Mutating an antibody Fv against a Solirubrobacterales anti-sigma factor antagonist

Target (residues unprefixed): MSLPPHEPPPFSLEQRRAQDGSRVVTVRGEIDLATAPEVQQALGARQDGETALVLDLLGTSFLDSSGIRVLVEAHRHGAAQGVPFRVAGSRPVRELLETTGVAAHLELVDAPPA

Starting Fv (heavy chain H:, light chain L:, each numbered sequentially): VH: QVQLQESGAEVMKPGASVKISCKATGYTFSLDGMEWMKQRPGGGLEYIGEIYPKLGIIYYNEKFKGKATFTADTSSNTAYMQLSSLTSEDSAVYYCARKTDDGIYWGQGTTLTVSS VL: DIELTQSPATLSVTPGDSVSLSCRASQSVNDHLHWYQQKSHEPPRLLIKYATTRVSGIPSRFSGSGSGTDFTLSINSVETEDFGMYFCGQDLLALKTFGGGTKLEIK

Predicted starting complex, target first:
Amino acid sequence: MSLPPHEPPPFSLEQRRAQDGSRVVTVRGEIDLATAPEVQQALGARQDGETALVLDLLGTSFLDSSGIRVLVEAHRHGAAQGVPFRVAGSRPVRELLETTGVAAHLELVDAPPA
Amino acid sequence: QVQLQESGAEVMKPGASVKISCKATGYTFSLDGMEWMKQRPGGGLEYIGEIYPKLGIIYYNEKFKGKATFTADTSSNTAYMQLSSLTSEDSAVYYCARKTDDGIYWGQGTTLTVSS
Amino acid sequence: DIELTQSPATLSVTPGDSVSLSCRASQSVNDHLHWYQQKSHEPPRLLIKYATTRVSGIPSRFSGSGSGTDFTLSINSVETEDFGMYFCGQDLLALKTFGGGTKLEIK
């Protein structure tokens, strides 16, 4: 839907359970007004026994304000339920989160667990 | 601890516009948003939308697009909602609410009466 | 839009009774369902966040249960200050919606 010939990679979202019990949600492409609802629903769909939730944005090239809101809400949800929420971001994504002040509220990691 | 103070009650004519303010005091807000709700007589609650002033995020419930306009002044920790082209259907109590990591804190409400 | 249906509309009880209030969502909201109390001439007050988590300062007689589409607010041994309106609200997606409310009144 989102990729005419001169656009970034198509949006995709995948989920897996890591060896440490974390649920890993991996997003590729962009998070914007059109795609943020799918990301938010995936992050909010808790699984029994998950020990943490990790959002893997290493393949995400862009977040707009909709994407940032999704991160803030996932943080609040994890805090309320006692389930750690972590974000793996590339350097540009980390810099965006620092510029907006969101990074101070998030647990940023270098990579998702195996 | 967050405290929210809304502007006072308003009586308006049909077709006018009104601007309701919501000032946050108590502690410095970080990235928390300000939500706006409408409660008509009979008790039903409707979500109008939200603003995150420092993030530049505004979301409107589609039902209220063109009716409500959100702005904010971060230096005074005050959010505003303007309602335009008022009709009797706009008569309600309007709440602002701040969503934080600890919960949601509601203002005292602003009663708007639109009468001919 | 995710529709929330509360039942019963009115619940008449004597102080000391235990009660359950129902909220049903038109589609799954996972645990993103919150309970509010509203007394006459007051703003709503958050009681339970994320279906089951009691907010600090809320008496232990209030508890929440459920997930997905069916949710319950329980009040064990109703006290006189508990009478009023109770709403459920969901915020799974950006469009927040509320139930129509249950009035808890003295019999």

All structures and binding changes here are computed predictions, not measurements.

1. Problem: Describe the binding consequence of H:L31G, in CDR-H1. Solution: Decline, by prediction. Leucine rests against V102 and H105, whereas glycine only grazes V72. Removing the side chain probably leaves this largely nonpolar patch uncovered. The starting design remains the incumbent.

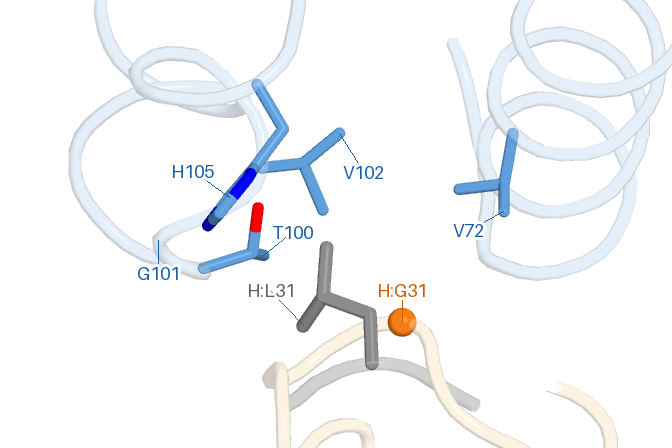
H:L31G near V72, V102 and H105, with the old side chain gray, the new one orange and target residues blue. Each close-up shows one of several predicted models, with close polar atoms joined by dashes; the description keeps to bonds found in a majority of the models.

2. Problem: Is H:F29Y, in CDR-H1, likely to hurt the interaction? Solution: No, it is predicted to help. Neither ring holds a steady target contact, so the effect may be indirect. H:S30 gains a hydrogen bond to H105, H:L31 meets V72 and H:L55 meets V102, while H:D32 loses its salt bridge with R76 and H:I57 leaves R69. This candidate becomes the incumbent.

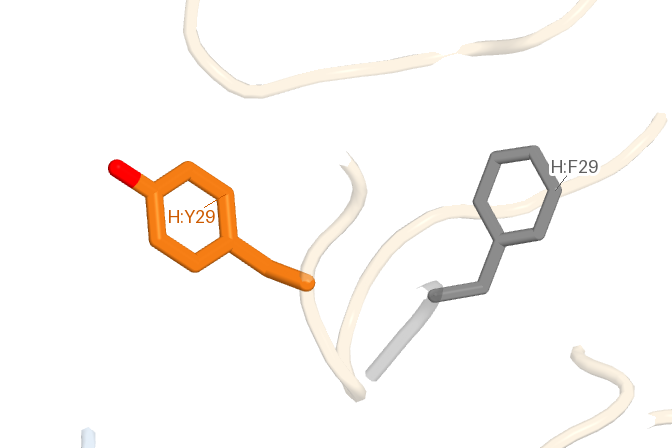
H:F29Y, with no target residue close enough to draw.

3. Problem: Rate H:L31N as a modification to binding. Solution: Very harmful, the model predicts. Leucine lies against V72 and H105, its backbone hydrogen-bonded to R76; asparagine merely brushes V102 and H105. Among other shifts, L:D31 loses its salt bridge with R46. Like glycine, a polar amide seems a poor substitute for leucine's hydrocarbon surface.

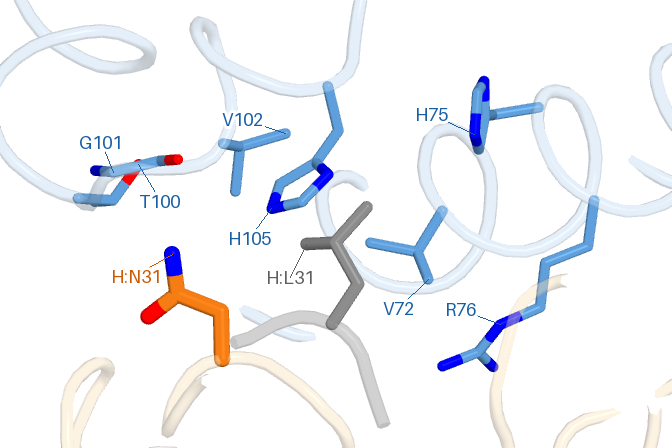
H:L31N beside V72, R76, V102 and H105.

4. Problem: Does H:L31F, with H:T100S in CDR-H3, undermine what the incumbent does well? Solution: Yes, it undermines predicted binding. Phenylalanine keeps leucine's contacts and also reaches H75, V102 and L106. However, serine lacks threonine's backbone hydrogen bond to R76, and H:D101 loses its salt bridge to that arginine. Either mutation could be responsible, but wider contact evidently does not guarantee a better candidate.

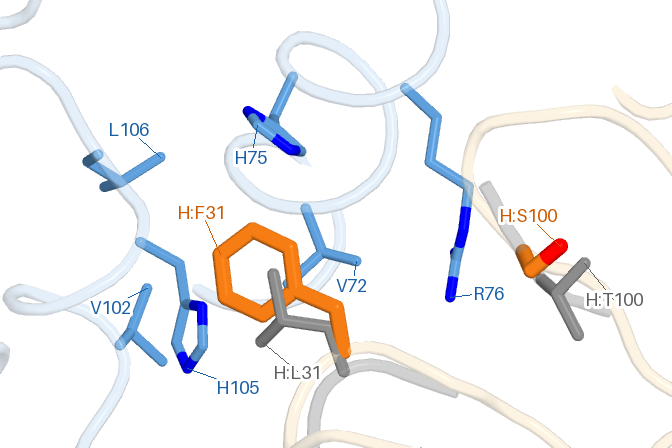
H:L31F and H:T100S with V72, H75, R76, V102, H105 and L106.

5. Problem: Could L:Y50R, in CDR-L2, weaken the interaction? Solution: Yes, it is expected to weaken it greatly. Tyrosine lies across H77, A80 and Q81. The arginine candidate cannot be placed reliably on the target, so its contacts are unknown. A flexible, charged chain may be unable to replace the flat ring.

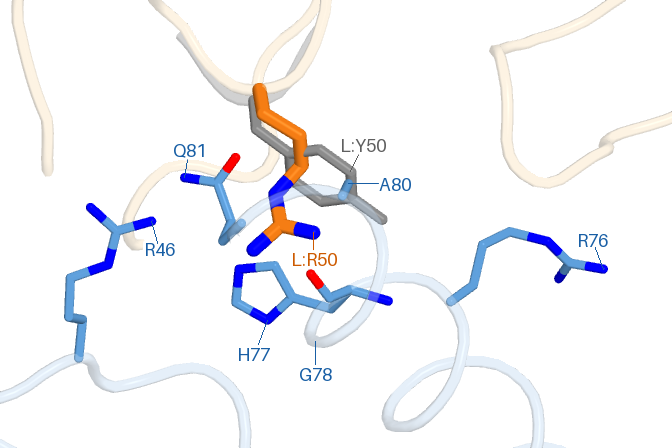
L:Y50R laid onto the earlier design's pose, near H77, A80 and Q81.

6. Problem: If H:L31T and the CDR-H3 mutation H:D101Y were made, would binding suffer? Solution: Yes, predicted binding would suffer badly. Threonine preserves leucine's contacts, but tyrosine only skims R76, where aspartate forms a salt bridge. L:N30 also loses its hydrogen bond to the G44 backbone. The lost charge and the smaller side chain at H:31 are both plausible causes.

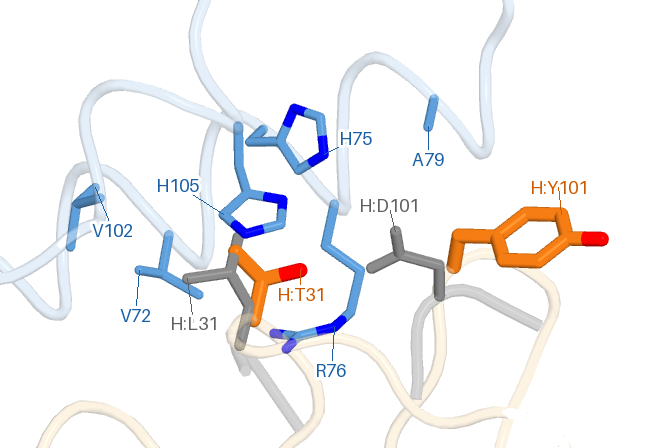
H:L31T and H:D101Y with V72, R76, A79 and H105.

7. Problem: Give a verdict on the effect on binding of L:D31N, in CDR-L1. Solution: Improvement, as modelled. Aspartate's salt bridge with R46 and hydrogen bond to H77 give way to asparagine's hydrogen bond to Q81. L:Y50 now bonds to H77, and H:Y29 to H75 and H105, while L:D91 no longer crowds the like-charged E73. These gains apparently outweigh the losses, which include the bonds from H:L31 and H:D101 to R76. The mutation joins H:F29Y in the incumbent.

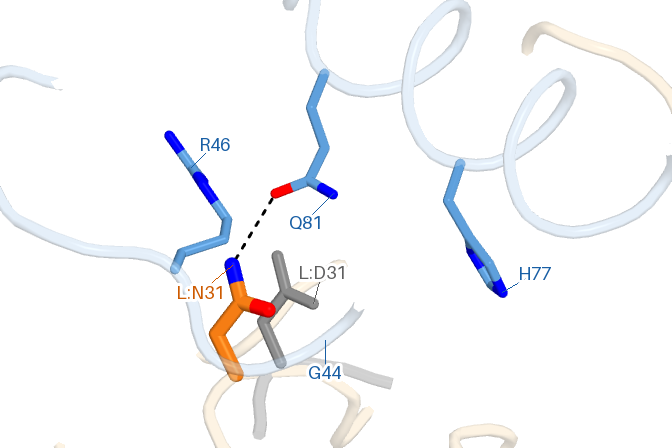
L:D31N among G44, R46, H77 and Q81.

8. Problem: Would you expect H:E50Y, in CDR-H2, to hurt the interaction? Solution: Yes, severely, according to the prediction. Glutamate forms a salt bridge with R69, and the tyrosine candidate yields no trustworthy arrangement of the complex. Lost charge pairing or added bulk could explain this.

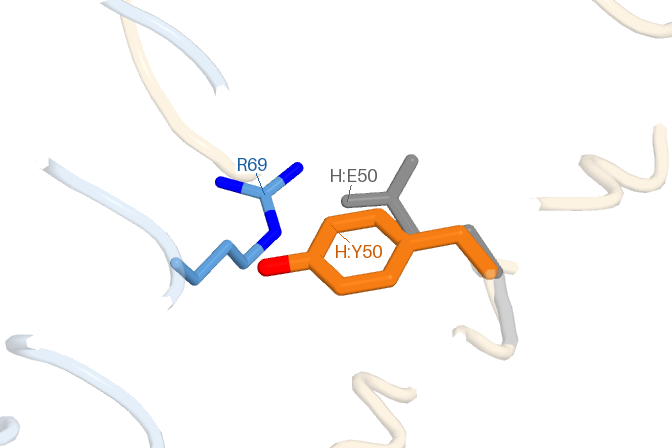
H:E50Y laid onto the earlier design's pose, beside R69.

9. Problem: Rate the CDR-H1 mutation H:S30E for its effect on binding. Solution: Neutral, most likely, in the model. Serine's hydrogen bond to H105 is replaced by glutamate leaning on the same residue, seemingly an even trade. The incumbent keeps serine.

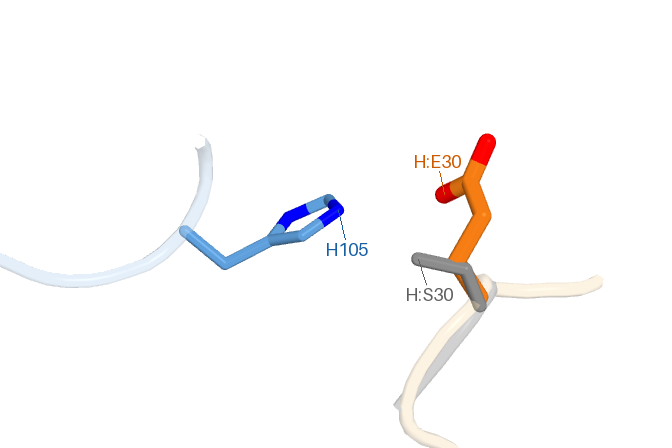
H:S30E next to H105.

10. Problem: Does L:Y50F, with L:L92A in CDR-L3, undermine the incumbent? Solution: Yes, predicted binding falls sharply. Phenylalanine still covers H77, A80 and Q81 but has no hydroxyl to bond with H77. Alanine gives up leucine's contact with Q41 and scarcely reaches Q40. Like charges also approach, H:E50 near E73 and L:K96 near R76. Neither mutation can be blamed alone.

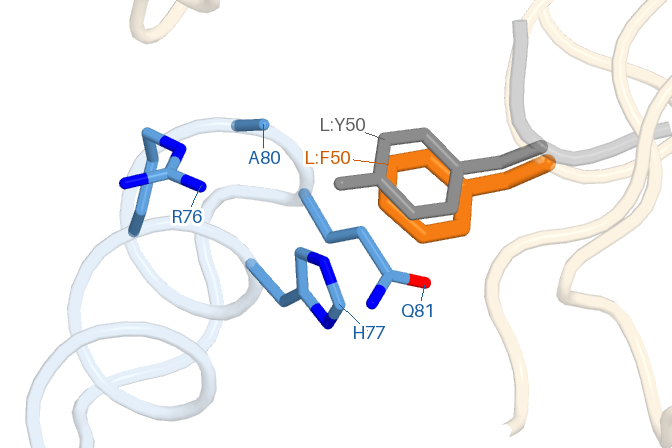
L:Y50F with R76, H77, A80 and Q81.

11. Problem: Could L:A94G, in CDR-L3, weaken the interaction? Solution: Yes, a large weakening is predicted. The residue's backbone hydrogen bond switches from Q40 to R69, H:E50 nears E73, and L:N30 leaves G44. These shifts hardly explain so large a loss; glycine may make the loop too flexible.

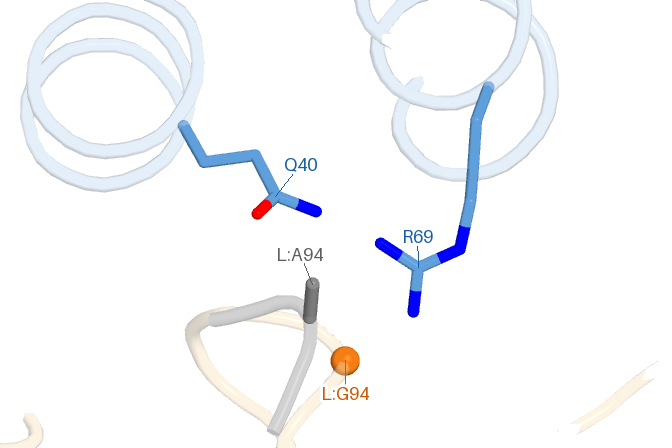
L:A94G with Q40 and R69.

12. Problem: If L:Y50A were made, would binding suffer? Solution: Yes, computed binding would suffer greatly. Alanine removes both the ring that covers H77, A80 and Q81 and the hydroxyl that bonds to H77, and no dependable pose emerges. Together with the arginine result, this suggests that the site needs an aromatic ring.

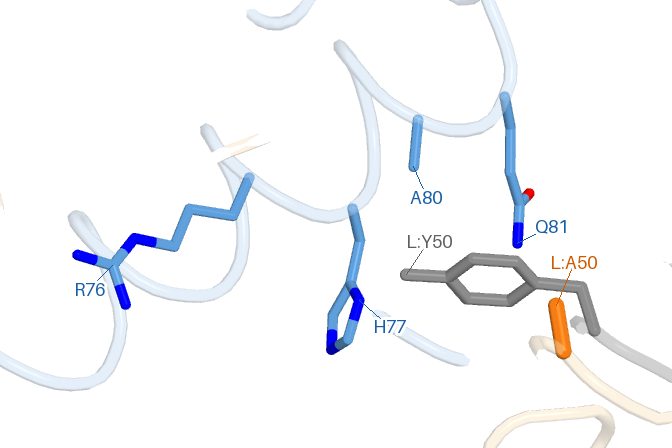
L:Y50A with R76, H77, A80 and Q81.

13. Problem: Describe the binding consequence of H:Y52F in CDR-H2 plus L:L93F in CDR-L3. Solution: Decline, by prediction. H:F52 stays against R69 and V72 but loses tyrosine's hydrogen bond to E73, while L:F93 adds Q41 to leucine's contact with P37. The H:K99 bridge to E73 and the L:D91 bridge to R76 break, though H:E50 gains one to R76. The missing hydroxyl may unsettle this charged network, but its effect is not isolated.

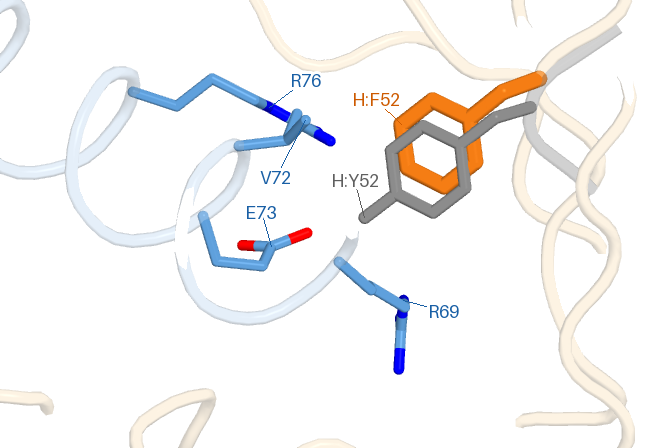
H:Y52F with R69, V72, E73 and R76.

14. Problem: Is L:D91Y, in CDR-L3, likely to hurt the interaction? Solution: Yes, it is predicted to hurt a great deal. Aspartate forms a salt bridge with R76; tyrosine makes only glancing contact with Q40 and E73. H:D32 and H:D101 pair with R76 instead, yet H:Y52 leaves R69 and V72, and L:Y50 loses its bond to H77. The bulky ring probably disturbs the wider fit.

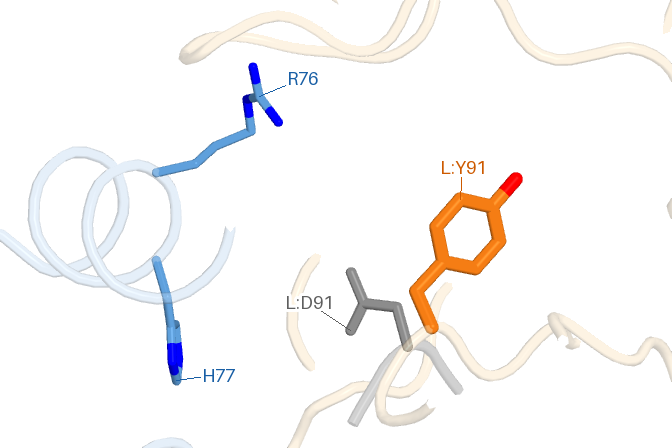
L:D91Y beside R76 and H77.

15. Problem: Rate L:A94T as a modification to binding. Solution: Neutral, the model suggests. Alanine bonds to Q40 through its backbone; threonine bonds to Q40 and R69 and rests against R69, while H:Y29 loses its bond to H75. The position seems to accept small residues other than glycine. Alanine stays.

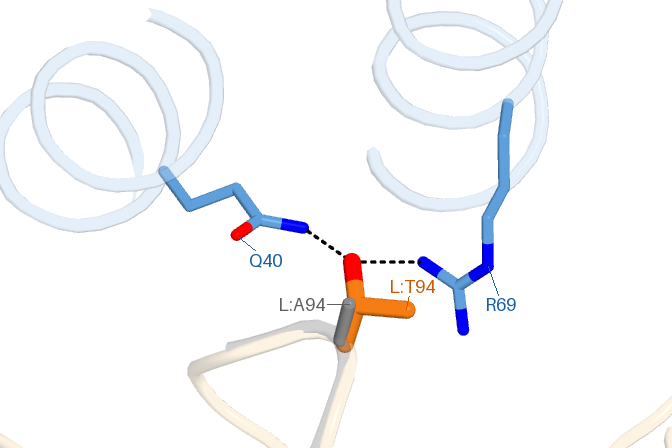
L:A94T with Q40 and R69.

16. Problem: Does L:L93K undermine the incumbent? Solution: No, its predicted binding keeps pace. Leucine's contact with P37 gives way to lysine's faint touch on Q40 and Q41, and the L:L92 backbone gains a hydrogen bond to Q40. The P37 contact appears dispensable, but the mutation is not carried forward.

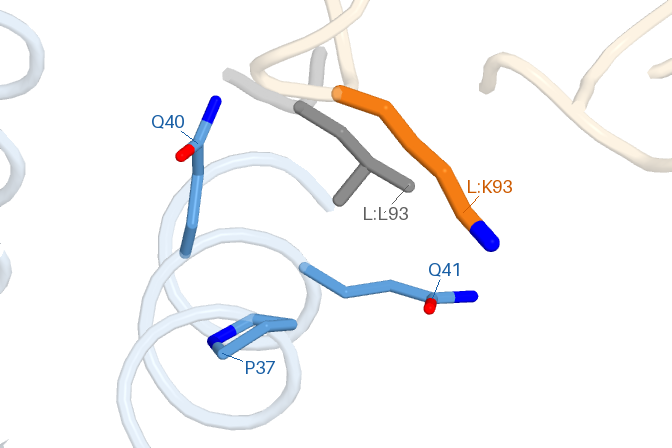
L:L93K near P37, Q40 and Q41.

17. Problem: Could H:K99R in CDR-H3, with L:H32Y in CDR-L1, weaken the interaction? Solution: Unlikely; the pair is predicted to strengthen it. Tyrosine keeps histidine's contact with H77 and extends over G44 and R46. Arginine, like lysine, lies against R76 despite their shared charge, but lacks lysine's salt bridge with E73. Elsewhere, H:Y47 bonds to R69 and H:D101 meets A80, while H:Y29 loses its hydrogen bonds. The broader ring is a plausible source of the gain, though neither mutation is tested alone. Both are kept.

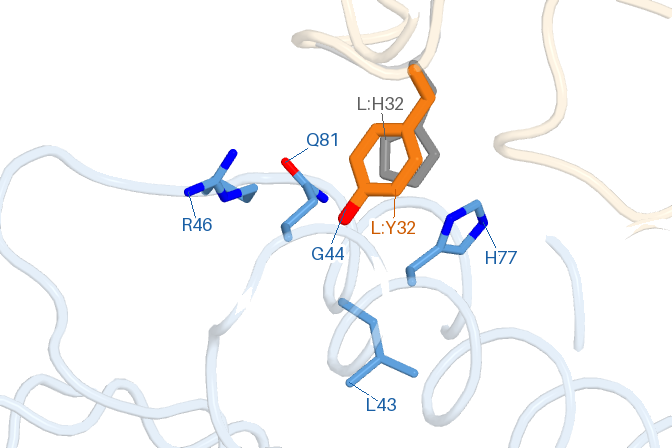
L:H32Y with G44, R46, H77 and Q81.

The best design carries H:F29Y, H:K99R, L:D31N and L:H32Y, and is predicted to bind far better than the start: VH: QVQLQESGAEVMKPGASVKISCKATGYTYSLDGMEWMKQRPGGGLEYIGEIYPKLGIIYYNEKFKGKATFTADTSSNTAYMQLSSLTSEDSAVYYCARRTDDGIYWGQGTTLTVSS VL: DIELTQSPATLSVTPGDSVSLSCRASQSVNNYLHWYQQKSHEPPRLLIKYATTRVSGIPSRFSGSGSGTDFTLSINSVETEDFGMYFCGQDLLALKTFGGGTKLEIK

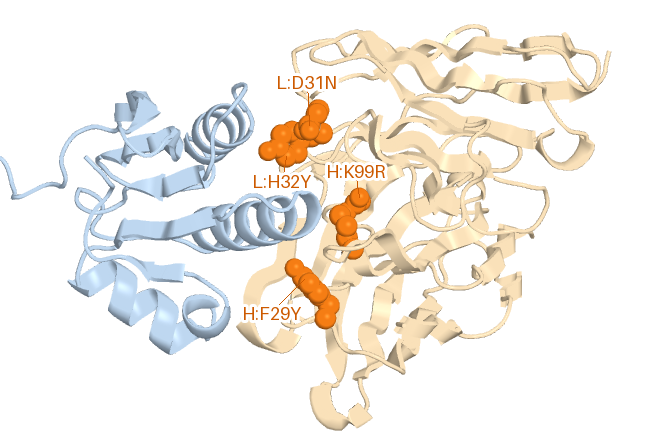
The final complex, with the target pale blue, the binder pale orange and side chains that differ from the start as orange spheres.

Around G44, R46, H77, A80 and Q81, the predictions favor aromatic and neutral polar side chains: tyrosine at L:50, asparagine over aspartate at L:31, and tyrosine at L:32 when accompanied by arginine at H:99. They favor acids at H:50 and L:91, paired with R69 and R76 respectively. Near V72 and H105 they prefer leucine at H:31, with tyrosine at H:29 apparently helping indirectly. Tyrosine at H:52, bonded to E73, and leucine at L:92 also look worth keeping, although that evidence comes from paired mutations.

The predictions leave some room at H:30, L:93 and L:94. They argue against glycine at H:31 or L:94, asparagine at H:31, removing the ring at L:50, and putting a bulky aromatic in place of the acid at H:50 or L:91.